# Designing against a tryptophan ringed by positive charge

A tryptophan stands out in this target site, on a helix it shares with arginines and a lysine. A binder here must cover a broad aromatic surface while answering a dense patch of positive charge. The target is a 4'-phosphopantetheinyl transferase domain-containing protein from Streptomyces; enzymes of this family attach the phosphopantetheine arm to carrier proteins.

Structures and outcomes alike are computed, not measured: the effect of each swap was inferred from how a structure prediction model rated the interface.

Target sequence: MSAPPHVLSELTAVLDPMERERGERALPEGRARSRIAHGAARLILGAYLGAPPERLRYTYGRWGKPALHGHPELCFNLSHSGGLALLAVASQRALGIDVERLPHPADRAVRKAERWFPAEEAAYVRAARDSDDAAARFTALWTRKEAWVKAAGGRMVQGLRLPVGPGPRDGDAVRDPEGRVPGRWSLTGVPVGDGYAAALAVAAEPGERPVRLEVRRWRRSGT

Starting binder: MSDDELYRRVYDALEEEFDEEQIAVFDFGFDKASGFDHDLSDVDIDALLRVMLEANEDDPEEDEESARRFLRAYARGLGVEVSD

Predicted structure:
């Protein structure tokens, strides 16, 4: 994820002080990625609202989930990993999105699934053909758990035992059988390029229309 | 040393300083930064910390001081010398 200097300057200019401070903890390339992701998110949300992006105000849930102050009708969630950023937006439906760069292939994917995930999901990761497949299986499960927890506004650790498997399943509404993460959610893998996995969780109340996913590529206006 | 024995040492070192929830938070935060790379011999702890903080910038449970402590304990479990 990179941008010409003038685009990076424009995206930085719309950030609030907290967003600017957040990026300053990173190495220069990470700072640029943070500024691009959050700046682009503000431009997109501003366009949805017909409002100047630099004037958007966020509130934050107990565990850091941002929401638009004064615009509860527009739900959004941002995730970025490596060179990729995803912004999910919906009208009056809580959602969460997670994107993760696939890790280098290693025994670690199996070990982490065995330590932290339900046994049937760990078995799914262990059954992988090779290290690349194990990493992909692990990340497909993990992004669904993260998207789910983020959609509910919860803590990351609550996602560890959430049953999304044994292999990833899409479309059907799910509920935490332990009741620790409230609500009913539709989980969907998001098609992203090689080297990444991503998932979306959307509130799935009884009687609501099925979730339809529309994927768009954001581009800065040319000149 | 086998990979199983190595990671048992790593988790033993982490358990000396952190509870299970803290270990989970940082273990997954570290994966985002490292991509499952287990060798810290080539990486300055401060540089890796900055990558980890970038990868997890939106997580309020990953403060800089605690993340630094995590990385040092992790390196200790691996048996890797840590640069300051």
């Amino acid at each position: 994820m990179s941008a010409p200097p003038h685009v990076l300057s424009e995206l930085t200019a719309v950030l609030d002080p907290m967003e600017r401070e957040r990026g300053e903890r990173a190495l220069p390339e990470g700072r640029a990625r943070s500024r691009i992701a959050h700046g682009a998110a503000r431009l997109i949300l501003g366009a949805y609202l017909g409002a100047p992006p630099e004037r958007l105000r966020y509130t934050y849930g107990r565990w850091g989930k941002p929401a638009l102050h004064g615009h509860p009708e527009l739900c959004f969630n941002l995730s970025h990993s490596g060179g990729l950023a995803l912004l999910a937006v919906a009208s009056q439906r809580a959602l969460g999105i997670d994107v993760e760069r696939l890790p280098h292939p290693a025994d670690r994917a199996v070990r982490k699934a065995e330590r932290w995930f339900p046994a049937e999901e760990a078995a799914y990761v262990r059954a992988a053909r090779d290290s690349d497949d194990a990493a992909a299986r692990f990340t497909a499960l993990w992004t669904r758990k993260e998207a789910w927890v983020k959609a509910a506004g919860g803590r990351m650790v609550q996602g560890l035992r959430l049953p999304v498997g044994p292999g990833p399943r899409d479309g059907d509404a799910v509920r935490d059988p332990e009741g620790r993460v409230p609500g009913r959610w539709s989980l969907t893998g998001v098609p992203v390029g090689d080297g990444y996995a991503a998932a979306l969780a959307v509130a799935a109340e009884p009687g609501e229309r099925p979730v339809r996913l529309e994927v768009r590529r954001w581009r800065r206006s040319g000149t | 040393m086998s990979d199983d024995e190595l990671y048992r040492r790593v988790y033993d070192a982490l358990e000396e300083e952190f509870d299970e929830e803290q270990i989970a938070v940082f273990d997954f935060g570290f994966d985002k930064a490292s991509g499952f790379d287990h060798d810290l011999s080539d990486v300055d702890i401060d540089a890796l910390l900055r990558v980890m903080l970038e990868a997890n910038e939106d997580d309020p449970e990953e403060d800089e001081e605690s993340a630094r402590r995590f990385l040092r304990a992790y390196a200790r479990g691996l048996g890797v010398e840590v640069s300051d």

The tryptophan is the target's Trp116, with Arg108, Arg111, Lys112 and Arg115 nearby. In the starting binder, helix 2 laid Phe28 among Trp116, Phe138 and Trp142, while acidic residues on helices 1 and 2 faced the arginines. Helix 3 and the loop after it reached the target's Arg22 to Leu27 loop. This design was the first template.

## Step 1: D27Y/K32F/F36Y/Y74R

On binder helix 2, Asp27 formed a salt bridge with the target's Arg108 and an H-bond to Trp116, and Lys32 paired with Glu100. Phe36, in the next loop, lay against Pro103 and Arg108; Tyr74, on helix 4, H-bonded to Arg108. The combination was strongly disfavored by the calculation, and the template stayed. The model could not place the variant reliably, so there were no new contacts to read. Losing two charged partners probably contributed.

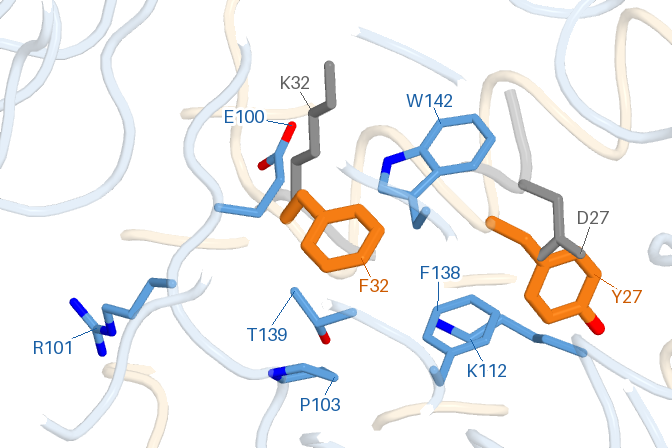
Close-up of K32F and D27Y near the target's Glu100, Lys112, Phe138 and Trp142, with the old side chains gray, the new ones orange and the target's residues blue. Throughout, dashed lines are the polar contacts of just the one model drawn; a bond that most other predictions lack is treated as absent in the text.

## Step 2: D4Q/A24L

Asp4, on binder helix 1, held the target's Arg111 in a salt bridge. Ala24, on helix 2, rested on Trp116. With both swaps, predicted affinity was lower, and the template was kept. Again no trustworthy placement emerged. Glutamine is neutral, so loss of the charge pairing with Arg111 is one plausible reason; leucine's extra bulk was not tested separately.

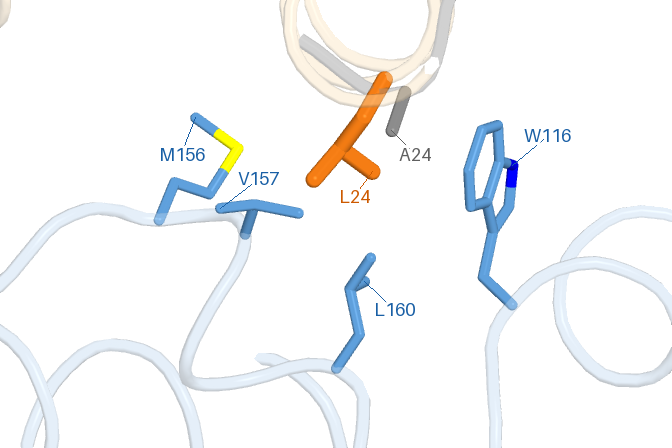
Close-up of A24L beside the target's Trp116, Met156, Val157 and Leu160.

## Step 3: Y7F/F28L/F36R/E57S

Binder Tyr7 covered the target's Arg111, and Phe28 filled a pocket from Lys112 to Leu160. Phe36 touched Pro103 and Arg108. Glu57, in the loop after helix 3, contacted Arg22 and H-bonded to Ser34, His38 and His80. The quadruple variant underperformed in silico, leaving the template unchanged. Phe7 kept Arg111, but Leu28 reached only Trp116, Phe138 and Trp142, Arg36 sat near the like-charged Arg101, and Ser57 lost its partners. The smaller side chains at 28 and 57 probably left contacts unfilled.

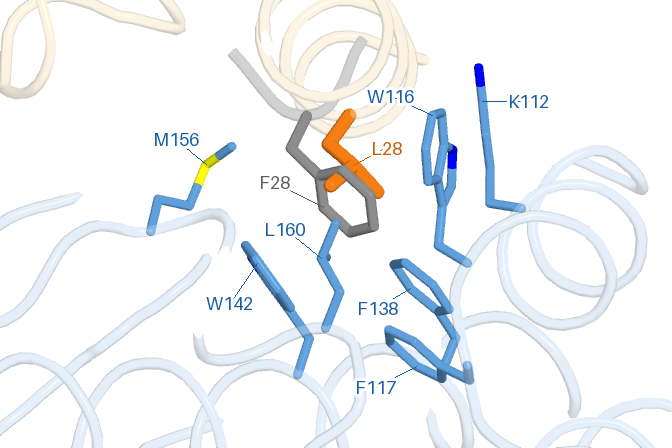
Close-up of F28L among the target's Trp116, Phe138, Trp142 and Met156.

## Step 4: E15K/F36R

Glu15, on binder helix 1, made a salt bridge with the target's Arg115; Phe36 again started against Pro103 and Arg108. Predicted affinity was essentially unchanged, so the template was retained. Lys15 now faced Arg115 with like charge, and Arg36 only grazed His104 and Pro105. Elsewhere, Tyr11 and Glu20 gained contacts with Trp116, which may have offset the lost charge pairing.

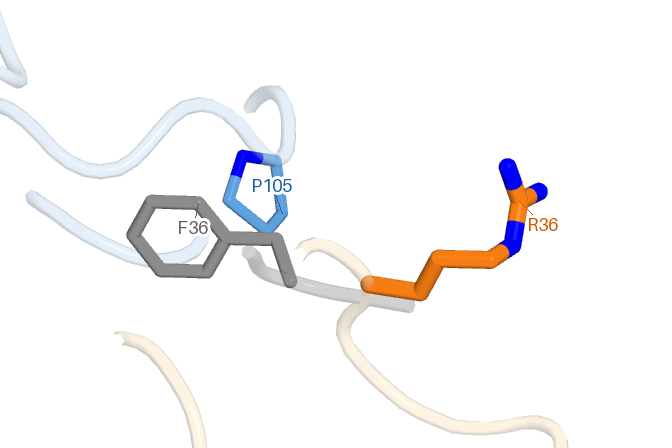
Close-up of F36R near the target's Pro105, with the old binder laid onto the new pose.

## Step 5: D4N/E54R

Asp4 paired with the target's Arg111. Glu54, on binder helix 3, touched Ala26 and Gly30 and formed a salt bridge with Arg33. Together the swaps were computed to be unfavorable, and the template stood. Asn4 held nothing consistently, while Arg54 moved to Leu27 and neighboring Arg50 lost contacts with Ala26 and Leu27. The likely common cost was charge: two acids that had faced arginines were gone.

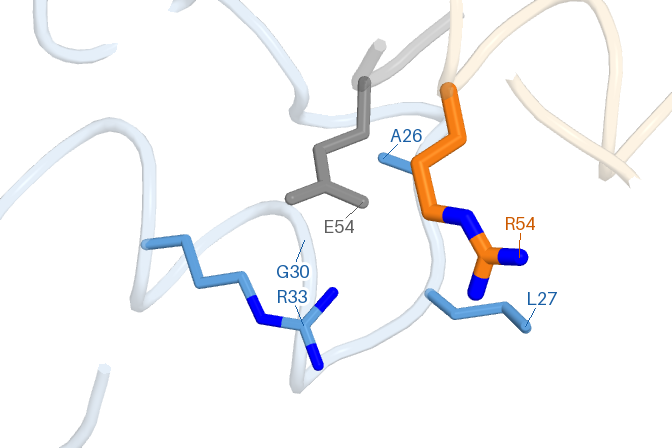
Close-up of E54R near the target's Ala26, Leu27, Gly30 and Arg33.

## Step 6: F30Y/L53F

Both binder residues began at the margin: Phe30, on helix 2, just reached the target's Arg108, and Leu53, on helix 3, just reached Arg25. The calculation saw no real difference, and the template did not change. Tyr30 remained marginal. Phe53 settled against Arg25, but Glu54 lost its contact with Ala26, a trade that may explain the flat result.

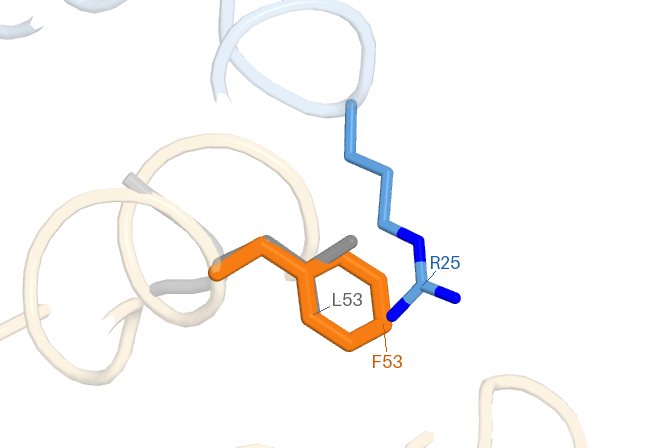
Close-up of L53F beside the target's Arg25.

## Step 7: E21Y/G35L

Glu21, on binder helix 2, joined a salt bridge with the target's Arg155 to contact with Val157. Gly35, in the following loop, made a backbone-to-backbone H-bond with His104. The modelled interaction became weaker with both swaps, so the template was kept. Tyr21 still met Val157 but could not replace the charge pairing, and Leu35 lost the link to His104. Those losses plausibly account for the decline, though their shares are unknown.

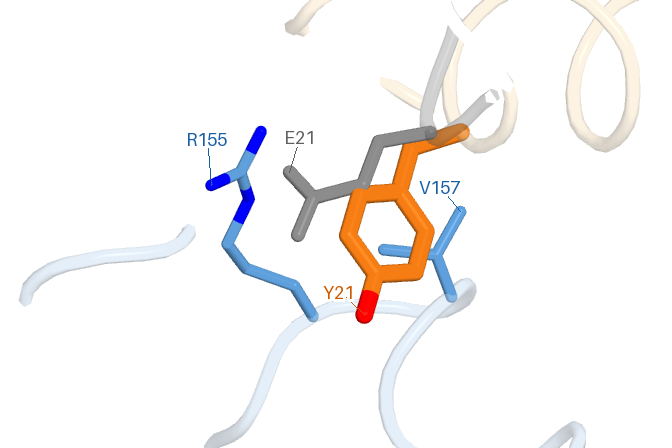
Close-up of E21Y near the target's Arg155 and Val157.

## Step 8: E20W/V25I/G35F/E54T

Binder Glu20 formed a salt bridge with the target's Arg115 and touched Trp116; Val25 met Met156. Gly35 held His104 through the backbone, and Glu54 paired with Arg33. Predicted affinity dropped sharply, and the template remained in place. No dependable arrangement was found for the variant. Removing two acids from an arginine-rich surface is a likely contributor, but four simultaneous swaps prevent a finer reading.

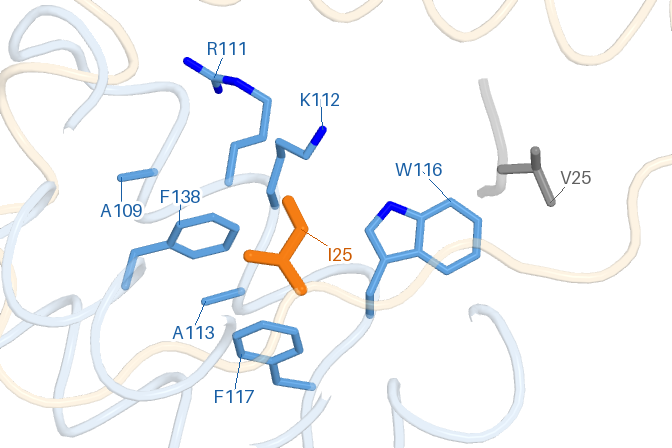
Close-up of V25I, with the variant laid onto the earlier design's pose, near the target's Lys112, Trp116, Phe117 and Phe138.

## Step 9: E20D/D31S

Glu20 again started with the target's Arg115 and Trp116. Asp31, also on binder helix 2, made salt bridges with Arg108 and Lys112. This pair outperformed the template in silico and replaced it. The binder shifted on the target. Asp20 kept Arg115 and H-bonded to Trp116 through both backbone and side chain; Ser31 H-bonded to Asp107 and Lys112. Asp20's shorter acid may suit the shifted pose, but the pair was not separated.

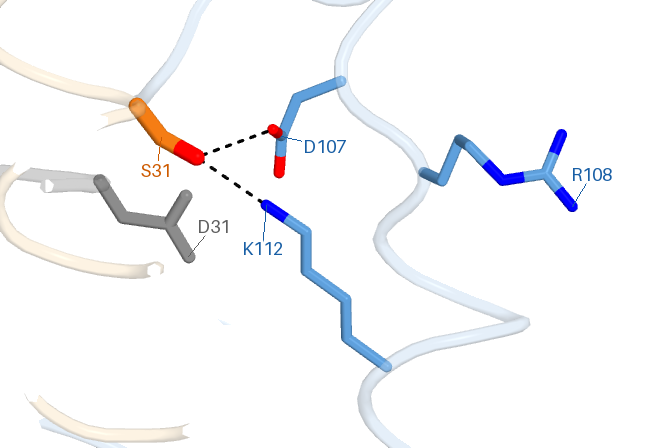
Close-up of D31S near the target's Asp107, Arg108 and Lys112.

## Step 10: F28L/E57Q

In the new template, Phe28 touched the target's Glu100, Phe138 and Trp142. Glu57 formed a salt bridge with Arg22 and H-bonds to His38 and His80. The double swap was disfavored by the calculation, and the template held. Leu28 found Trp116, Trp142, Met156 and Leu160, while Gln57 H-bonded to Ser34 and the backbone of Gly30. Neutral Gln57 could no longer form the salt bridge with Arg22, a probable part of the loss.

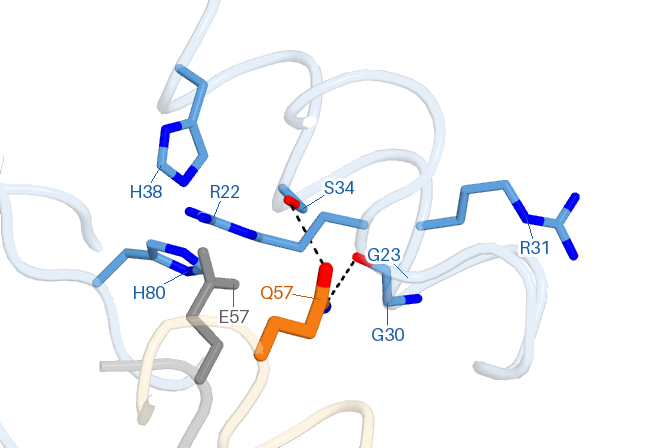
Close-up of E57Q near the target's Arg22, Gly30, Ser34, His38 and His80.

## Step 11: Y7F/A24Y

Binder Tyr7 now lay against the target's Arg108, and Ala24 sat on Trp116 and Leu160. Predicted affinity was lower for the pair, and the template was unchanged. The pose moved, neither new side chain kept a lasting contact, and Asp4 lost its salt bridge with Arg108. Tyrosine is far larger than alanine, so crowding at position 24 is a reasonable inference.

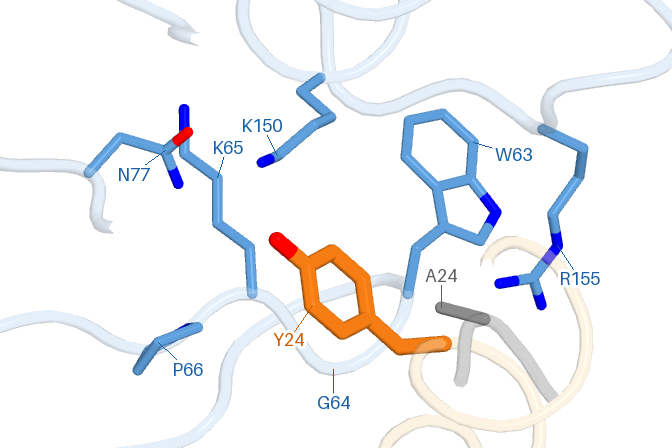
Close-up of A24Y, with the old binder laid onto the new pose, near the target's Trp63, Lys65, Lys150 and Arg155.

## Step 12: Y7E/F36N

Tyr7 covered the target's Arg108, and binder Phe36 rested on His104. The modelled interaction was neither stronger nor weaker to any useful degree, so the template stayed. Glu7 gained salt bridges with Arg108 and Arg111, and Asn36 kept His104. Asp4, however, lost its pairing with Arg108, which may have cancelled the added charge attraction.

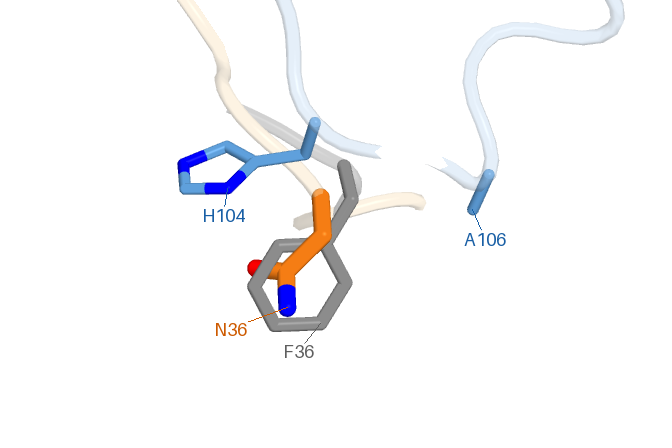
Close-up of F36N near the target's His104 and Ala106.

## Step 13: E21D/I23V/D44S/L48V

On binder helix 2, Glu21 touched the target's Val157 and Leu160, and Ile23 touched Trp116. Asp44, in a loop, and Leu48, on helix 3, had no lasting target contact. The set was computed to be favorable and became the template. Asp21 and Val23 kept their predecessors' partners, and Lys32 gained contact with Glu100, but Ser31 lost both H-bonds. These mixed changes do not explain the improvement.

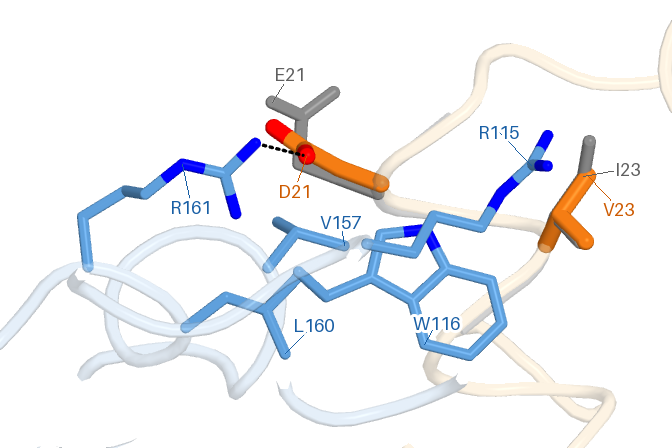
Close-up of E21D and I23V near the target's Arg115, Trp116, Val157, Leu160 and Arg161.

## Step 14: H38V/S83P

Both swaps fell in binder loops, where neither His38 nor Ser83 held the target. Even so, the variant underperformed in silico, and the template was kept. Val38 and Pro83 also made no lasting contact, while Asp20 gained one with Trp116. The contacts offer no explanation for the decline.

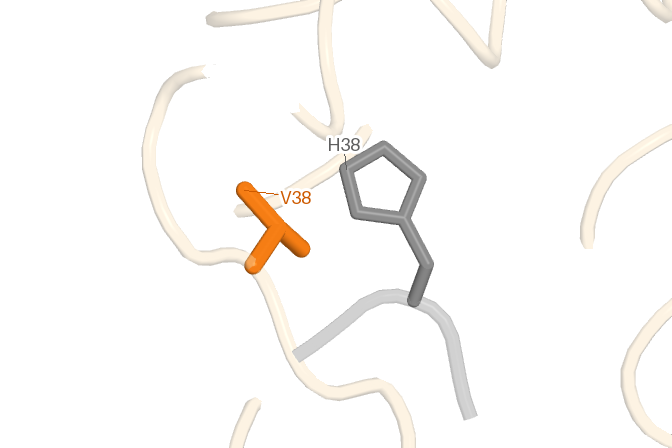
Close-up of H38V, with the old binder laid onto the new pose and no target residue close enough to be drawn.

## Step 15: H38V/E54P

His38 had no direct role, whereas binder Glu54 touched the target's Ala26 and Gly30 and paired with Arg33. The calculation strongly disfavored this combination, leaving the template in place. Pro54 kept only Ala26. The pose shifted: Asp4 lost Arg111 and Tyr11 lost Trp116, although Asp21 gained a salt bridge with Arg155. With contacts both lost and gained, the cause stayed unclear.

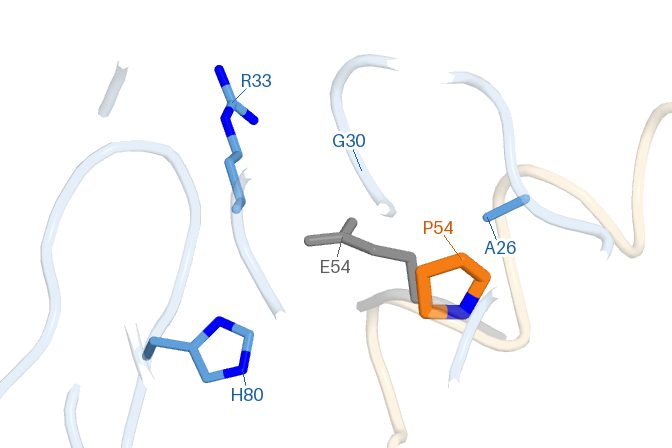
Close-up of E54P near the target's Ala26, Gly30, Arg33 and His80.

## Step 16: F28V/S34Y

Phe28 touched the target's Glu100, Phe138 and Trp142; Ser34, in the loop after binder helix 2, H-bonded to Arg101. Predicted affinity was far lower with both swaps, and the template survived. Val28 reached only Trp142, Tyr34 merely skimmed His104, and Asp20 lost its links to Arg115 and Trp116. Valine's smaller, non-aromatic side chain probably covered too little of the pocket.

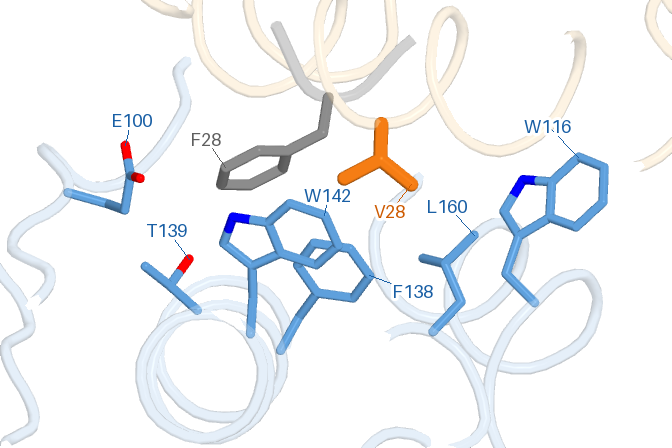
Close-up of F28V near the target's Glu100, Trp116, Phe138 and Trp142.

## Step 17: E54P/E62M

Glu54 started with the target's Ala26, Gly30 and Arg33, while Glu62, in a binder loop, had no lasting contact. This pair was favored by the calculation and became the template. Pro54 kept Ala26, and Met62 stayed free of the target. Asp58 gained a salt bridge with Arg22, and Glu64 gained one with Arg25, which may have compensated for losing Arg33.

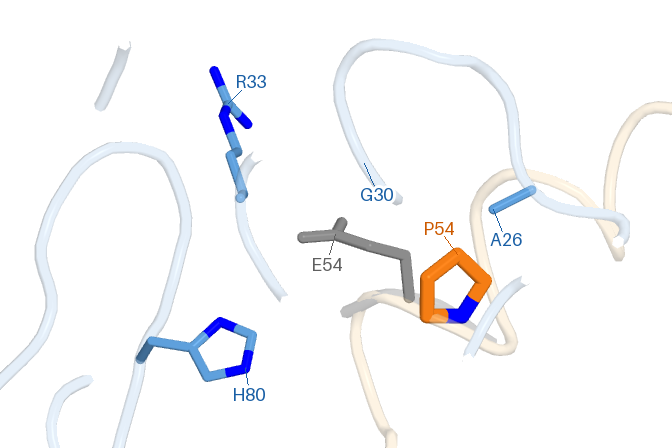
Close-up of E54P near the target's Ala26, Gly30, Arg33 and His80.

## The final design

The step 17 design was the overall best, with a large predicted improvement over the starting binder.

Final binder: MSDDELYRRVYDALEEEFDDDQVAVFDFGFSKASGFDHDLSDVSIDAVLRVMLPANEDDPEMDEESARRFLRAYARGLGVEVSD

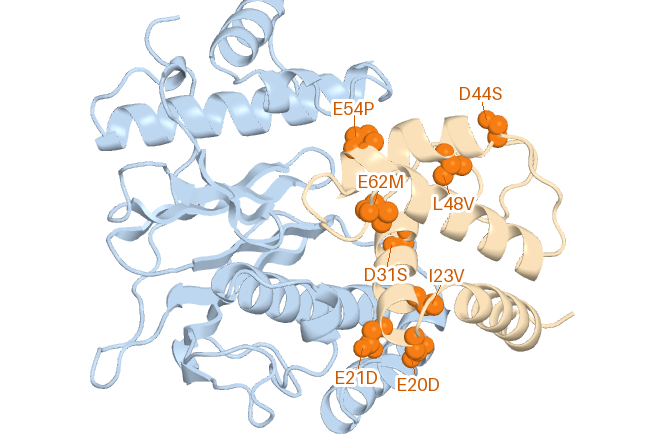
The whole final complex, with the target pale blue, the binder pale orange and the side chains that differ from the start shown as orange spheres.

## What this target wants from a binder

The predictions favor an aromatic side chain at binder position 28, against the target's Phe138 and Trp142. Leucine twice and valine once accompanied losses there, though always alongside other swaps. Next to it, position 24 favors small alanine on Trp116; leucine and tyrosine both appeared in weaker variants.

Around this core, acids suit the arginines. Asp4 faces Arg111, and its neutral replacements came with losses. Asp20 serves Arg115 and Trp116, and Asp21 lies near Val157, Leu160 and Arg161; both arrived in favorable combinations. Glu57 suits Arg22 and the nearby histidines, but both of its replacements were tested alongside F28L. Not every acid is essential: E15K came with no net change, and D31S was part of an improvement.

Position 36 looks tolerant, since arginine and asparagine each appeared in a neutral variant. Proline at 54 fared badly with H38V but well with E62M, so its context matters. Valine at 38 is best avoided, as both variants carrying it declined for reasons the contacts do not show. The safest course is to keep Phe28 and the acids facing Arg111, Arg115 and Arg22, and to test further swaps singly.